The target is a sulfotransferase family protein from Pseudoalteromonas, possibly a single domain of it: MTKHKFLVTGLPRTGTTSLCIAALGAGYKTAHTAYTRQALDCAEFIADTPVFADYEKLYALYPEVKIVHLTRDFEQWLPSIKRLMTAMKENLLSQKGGFNDTIKRCYLETFPDFDKHFEDDGYWRDCYCKHHDRVLSFAKMNHIPIIMVNLTATDAEQTLAEFIGVTQEKVTIPHVNIGGKVTAWKWFSHPNKVESTRNGKADKDTALFSMQVRSST

The starting binder is a nanobody: EVQLVESGGGLVQPGGSLRLSCAASGFTVYTAIVAWFRQAPGKEREGVSGIVPKARLTYYADSVKGRFTISSDNAKNTVYLQMNSLRPEDTAVYYCARRKPKSLSLEDLGEVEYWGKGTLVTVSS

In silico complex, binder last:
């Protein structure tokens, strides 16, 4: 029985790694990115890719999910997302980039034409607000339990603990993005960490997400 | 007084193995964040690996992941770094460090509260 399944929404750079580490410490099987059905089925917390683009499709697969929606002050988020997208640009836009089709789709749907609009702060604000508003509207329309968490808030640990149904001492949200430097999820090991793919490139079938993408055009 | 005493350094051939120990006193390793850093001659000190024993969490720099394993023995209040498949570029002084609470980064040296004195590891033919 999978009675505990949480989708961690919010755009990249809103603290998904810190939240996932907190979920690991609280005893949950946790995936930060998930590219296989096995990873989606196994994880109790799922964050980042594909969640920020596909949370509606994931709800259809797992109708008992709850949503933890991450927020971040736009002025802090903007330079961070721009650094990320700069680093990912070649892999996202090149035909032979190292990214799989799912990550390319999720980012390009969320940040359409980001290269053309890179220096337009209004563009980035629109992307941020569109995602935020759509998640909240989707949860409201479907009566999905949801909280908003800003990880810099003094009550973030208490808010998360109450929502997931554990005592506050089981939730510790670490600082992994100190001084603007980011510690990658791939660096962390935990018995409950769910890997994004079971066999790396052998998990080539992403039809789950590809079928849903065709239906949305 | 908080102290971190490293041991286990030495000379080893490429492909060899070495195990570093960090004996801690003045605090409990189980509830702390303990990390290994290293500094090669002429280079800046860099993070290698960290552990949060209470959270069952370990983490590694890309350059050592798969080759190095951090662990702790809470009864001995000691942290270990098992180093396998050693390469000449692993030659450095290795430092045990206690980080500020909740600070997991391997890259921000300003978040280190206490440093050990270091132990030299030389990987050479």
């Amino acid at each position: 029985m999978t009675k505990h399944k949480f989708l961690v929404t919010g755009l990249p750079r809103t603290g998904t790694t810190s939240l996932c580490i907190a979920a690991l410490g609280a005893g949950y099987k946790t995936a930060h990115t998930a590219y296989t059905r096995q990873a989606l089925d196994c994880a109790e917390f799922i964050a980042d890719t594909p969640v920020f683009a596909d949370y509606e499709k994931l709800y259809a697969l797992y109708p008992e999910v709850k949503i933890v929606h991450l927020t971040r002050d736009f002025e802090q988020w903007l330079p961070s997302i721009k650094r990320l997208m700069t680093a990912m640009k070649e892999n996202l836009l090149s035909q032979k980039g190292g990214f799989n089709d799912t990550i390319k789709r999720c980012y390009l749907e969320t940040f359409p034409d980001f290269d053309k609009h890179f220096e337009d702060d209004g563009y980035w604000r629109d992307c941020y607000c569109k995602h935020h508003d759509r998640v909240l509207s989707f949860a409201k329309m479907n009566h999905i339990p949801i909280i908003m968490v800003n990880l810099t808030a003094t009550d973030a640990e208490q808010t998360l603990a109450e929502f997931i149904g554990v005592t506050q001492e089981k939730v510790t949200i670490p600082h992994v993005n100190i001084g603007g430097k980011v510690t990658a999820w791939k660096w962390f090991s935990h018995p409950n960490k769910v890997e994004s793919t079971r066999n790396g490139k052998a998990d080539k079938d992403t039809a789950l997400f590809s079928m849903q993408v065709r239906s949305s055009t | 007084e908080v102290q971190l005493v490293e041991s286990g350094g030495g000379l080893v051939q490429p492909g060899g193995s070495l195990r570093l120990s960090c004996a801690a006193s003045g605090f409990t390793v189980y509830t702390a964040i303990v990390a290994w850093f290293r500094q090669a001659p002429g280079k800046e000190r860099e993070g290698v690996s960290g552990i949060v024993p209470k959270a069952r969490l370990t983490y590694y720099a890309d350059s050592v992941k798969g080759r190095f394993t951090i662990s702790s023995d809470n009864a001995k209040n000691t942290v270990y770094l098992q180093m396998n498949s050693l390469r000449p570029e692993d030659t450095a002084v290795y430092y045990c460090a206690r980080r500020k609470p909740k600070s997991l980064s391997l890259e921000d040296l300003g978040e280190v509260e206490y440093w050990g004195k270091g132990t030299l590891v030389t990987v050479s033919s």

Residues are numbered sequentially along each chain, not by an antibody scheme. The site consists mainly of the target's loop-rich stretch from T172 to K193, with helical residues such as I21 and E157 alongside. Binder T58 and Y60 pair their backbones with target S189 and W187, while binder L57, Y59 and L104 gather around target F188. In CDR3, K102 and L104 hydrogen-bond to the backbone of target H175. Salt bridges join binder K102 to target E157 and binder D62 to target K186.

All structures and outcomes here are computed predictions, with no experimental confirmation.

What happens when the starting design takes K102P and D108S in CDR3?

The variant ranks lower. Proline keeps the backbone bond to target H175 but gives up the salt bridge with E157 and the contact with T172. Binder S108 gains a contact with target I178. The lost charge pair is a plausible cause, though this variant alone cannot separate the edits.

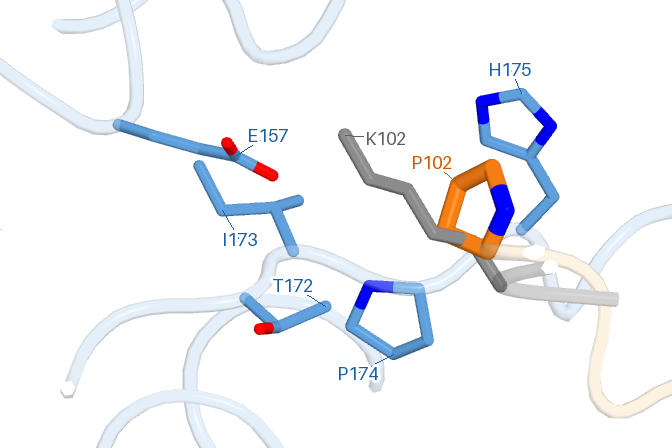
K102P is shown beside target E157, T172 and H175, with the old side chain gray, the new one orange and target residues blue. These views use one predicted model apiece and draw its polar contacts as dashes; the description keeps to bonds found in a majority of the models.

How does K102R fare when paired with S103P?

Computed binding goes down sharply. The binder can no longer be placed reliably, so there are no new contacts to read. Arginine preserves the charge, and S103 only grazed target H175, so one possibility is that proline distorts the backbone between binder positions 102 and 104.

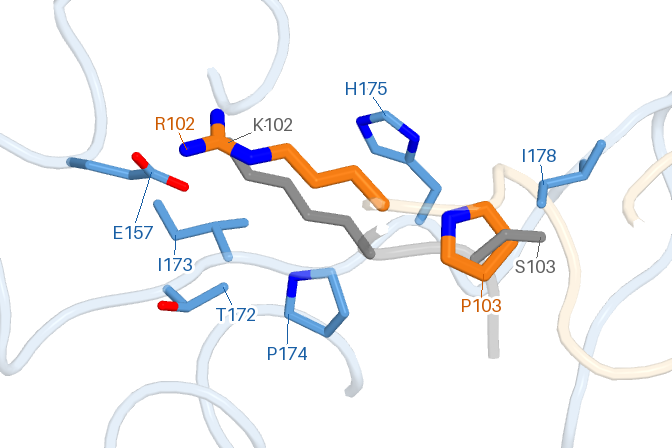
K102R and S103P are laid onto the earlier design's pose, near target E157, H175 and I178.

What do L104F and S105G do a little further along the loop?

The ranking holds about level, and the starting design stays. Phenylalanine covers the same hydrophobic patch as leucine, target I21, P174 and F188, but its backbone bond to H175 is gone. Glycine removes a faint touch on H175, which binder K102 now leans against. The larger side chain brings no evident benefit.

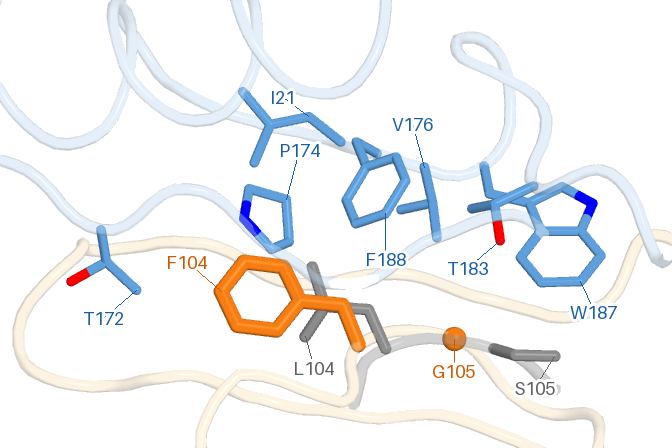
L104F and S105G appear with target I21, P174 and F188.

What follows from adding aromatic rings in CDR2 and CDR3 with A55F and S105F?

Computed binding is essentially unchanged, so neither edit is kept. Binder F55 retains its backbone bond to target H190 and reaches G25 and T172, while binder F105 meets target N177. Hydrogen bonds from binder D62 to target W187 and from binder L104 to target H175 disappear, perhaps offsetting the gains.

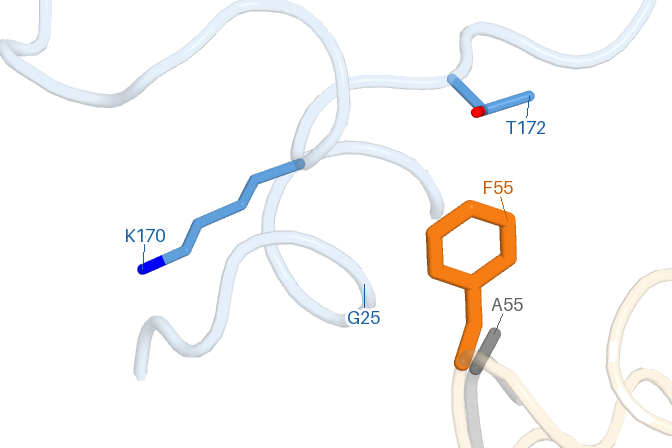
A55F is drawn with target G25, K170 and T172.

How does the interface respond to L57W and D108W?

The pair is computed to be strongly unfavorable, and no dependable binding arrangement emerges. Binder L57 rested against target F188 and H190, whereas D108 had no stable partner. Crowding by the much larger tryptophan at 57 is a reasonable guess, but the one at 108 could also contribute.

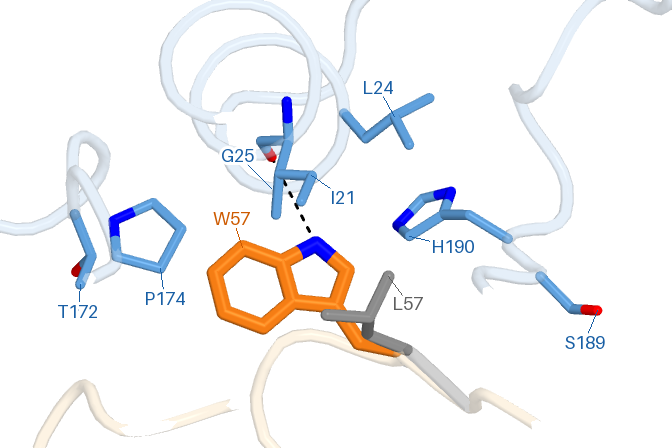
L57W is shown among target I21, L24, P174 and H190.

Where do the neutral polar side chains of K102N and E111S leave the design?

It ranks far lower, with its position on the target unresolved. Binder E111 had no lasting contact, which directs suspicion toward 102: asparagine is shorter than lysine and lacks the charge to pair with target E157.

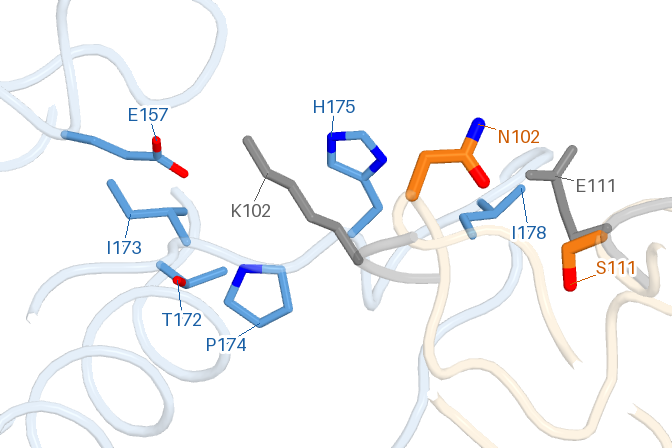
K102N and E111S are overlaid on the earlier design's pose, with target E157, H175 and I178.

What if K102R is combined with D108S?

This variant roughly ties with the starting design, which remains the best design so far. Arginine keeps the salt bridge to target E157 and the backbone bond to H175, and lies along I173 and P174. Binder S108 again meets target I178.

Only position 102 distinguishes this variant from the first, so arginine suits it better than proline, probably through its charge. The result also makes S103P the likelier cause of the second variant's drop.

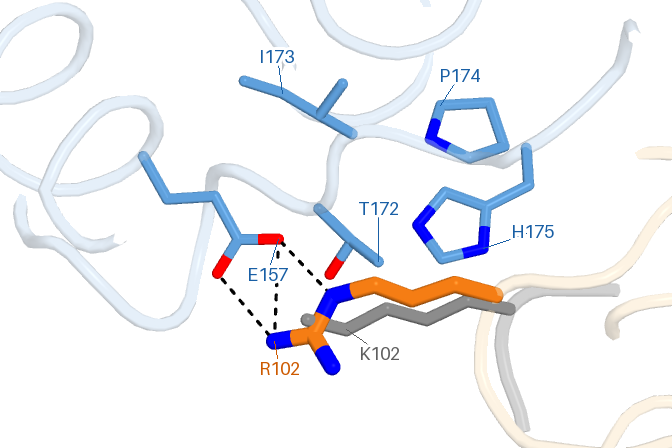
K102R appears alongside target E157, I173, P174 and H175.

What is the effect of placing tryptophans with T58W and S103W?

The ranking scarcely moves, and both edits are set aside. Binder W58 preserves the backbone pairing with target S189, adds a hydrogen bond to it and touches P191. Binder W103 rests on target H175. Both positions seem to have room for bulk, yet added contacts need not improve a design.

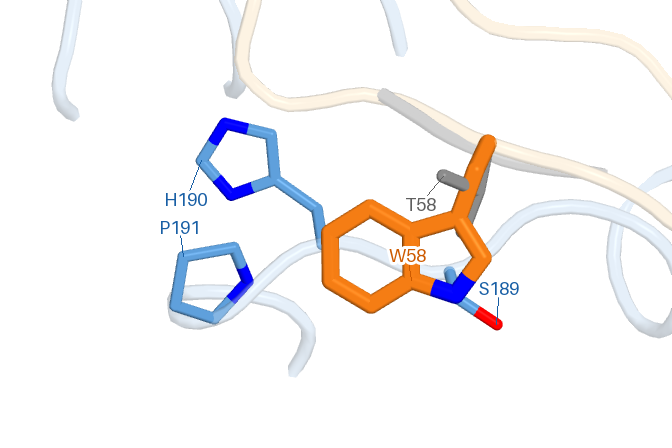
T58W is displayed with target S189, H190 and P191.

What comes of R99L and G110S in CDR3?

Computed binding goes up, making this the best design so far. Neither position contacts the target steadily before or after, so direct contacts do not explain it. Elsewhere, binder R56 gains contact with target H190, binder Y59 reaches target I178, and binder D62 forms a salt bridge with target K181. A change in how the loop settles may be responsible. Both edits carry forward, with their separate shares unknown.

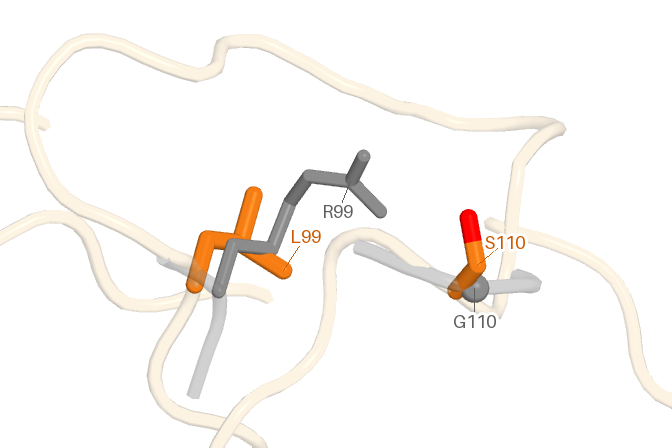
R99L and G110S are shown with no target residue close enough to draw.

On that background, how do A55I and Y59I in CDR2 perform?

The variant ranks higher, and both edits are kept. Binder I55 reaches target G25 while holding its backbone bond to H190. Binder I59 stays against target F188 and exchanges I178 for W187. Binder A61 and E107 also come against W187, and the backbone of binder L104 bonds to target T183.

These gains come at the expense of R56's contacts with target H190 and P191 and D62's bridge to target K181. A closer nonpolar fit around W187 may outweigh those losses, although neither isoleucine is tested alone.

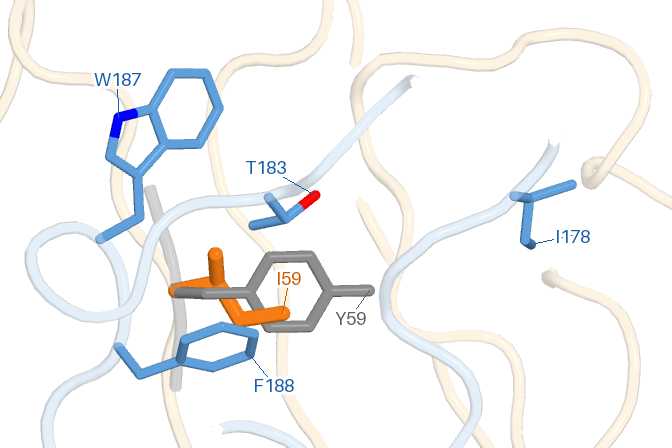
Y59I is drawn with target I178, T183, W187 and F188.

What happens when I59N accompanies L104F?

Computed binding goes down steeply. Binder N59 still touches target F188 but loses W187, as does binder A61. Binder F104 loses target V176 and the backbone bond to H175, and binder E111 leaves target I178. Since L104F was tolerated earlier, albeit in another setting, the stronger suspect is a polar amide replacing isoleucine beside the target's aromatic rings.

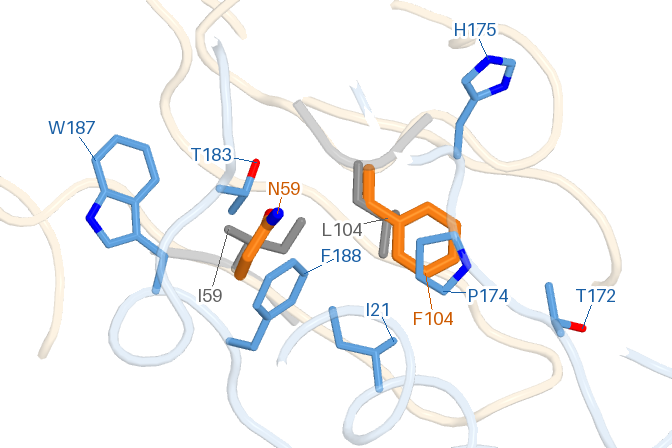
I59N and L104F appear with target I21, P174, W187 and F188.

How do S105N and L106G compare with the best design so far?

They are computed to be unfavorable, and the binder shifts on the target. Binder L106 lay against target W187, with a backbone bond to T183. Glycine instead bonds to target H175, and binder N105 to target R72. Other contacts form, but binder K102 loses target T172 and its backbone bond to H175, and binder L104 leaves target I21. Replacing leucine with flexible glycine may remove an anchor, though asparagine could also encourage the shift.

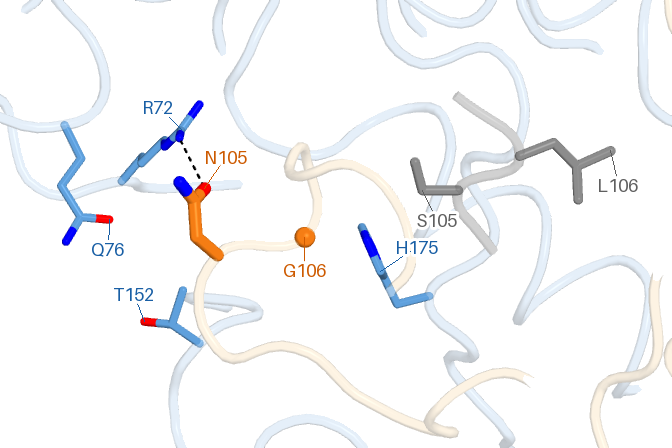
S105N and L106G are shown near target R72 and H175, with the old binder laid onto the new pose.

What do T58S and S103R change?

The ranking stays about where it was, and neither is adopted. Serine keeps the backbone pairing with target S189, as threonine and tryptophan did, suggesting that the side chain at 58 matters little. Binder R103 makes fuller contact with target H175 and I178, while binder L104 loses its bond to target T183.

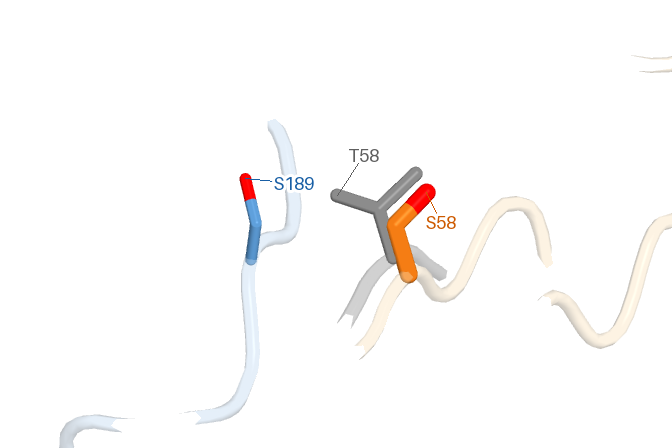
T58S is pictured beside target S189.

How does the design fare with L104V and E107M?

It ranks higher, and both edits are retained. The smaller valine gives up target I21 and the bond to T183 but keeps P174, V176, F188 and the backbone pairing with H175. Binder M107 lies against target K181 as well as W187, and binder R56 regains target P191. Methionine may suit the tryptophan ring and lysine's hydrocarbon stem better than glutamate does, but either edit could supply the gain.

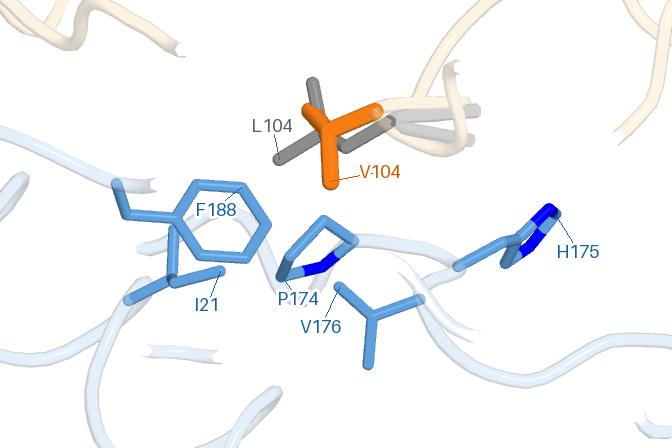
L104V is shown with target I21, P174, H175, V176 and F188.

The best design overall carries A55I, Y59I, R99L, L104V, E107M and G110S, and it ranks far higher than the start, with a confidently predicted interface: EVQLVESGGGLVQPGGSLRLSCAASGFTVYTAIVAWFRQAPGKEREGVSGIVPKIRLTIYADSVKGRFTISSDNAKNTVYLQMNSLRPEDTAVYYCARLKPKSVSLMDLSEVEYWGKGTLVTVSS

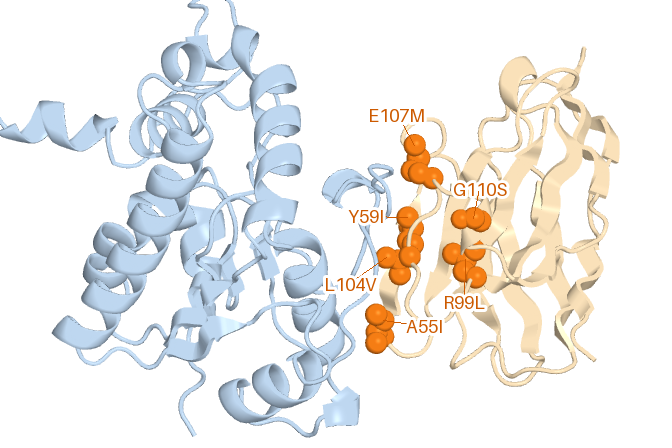
The whole final complex has the target in pale blue, the binder in pale orange and the side chains that differ from the start as orange spheres.

For this target, the predictions favor aliphatic side chains around W187, F188 and P174: leucine at binder positions 57 and 106, isoleucine at 59, valine at 104 and methionine at 107, with isoleucine at 55 reaching target G25. They favor lysine or arginine at binder 102, facing target E157, and the best design retains binder D62 opposite target K186. Backbone bonds from binder 58, 60, 102 and 104 appear to align the interface, while L99 and S110 as a pair seem to help indirectly.

Binder positions 58 and 103 accept larger side chains without a predicted gain. Although the evidence comes from paired edits, the predictions argue against removing the positive charge at 102 or introducing proline at 103, tryptophan at 57, asparagine at 59 or glycine at 106.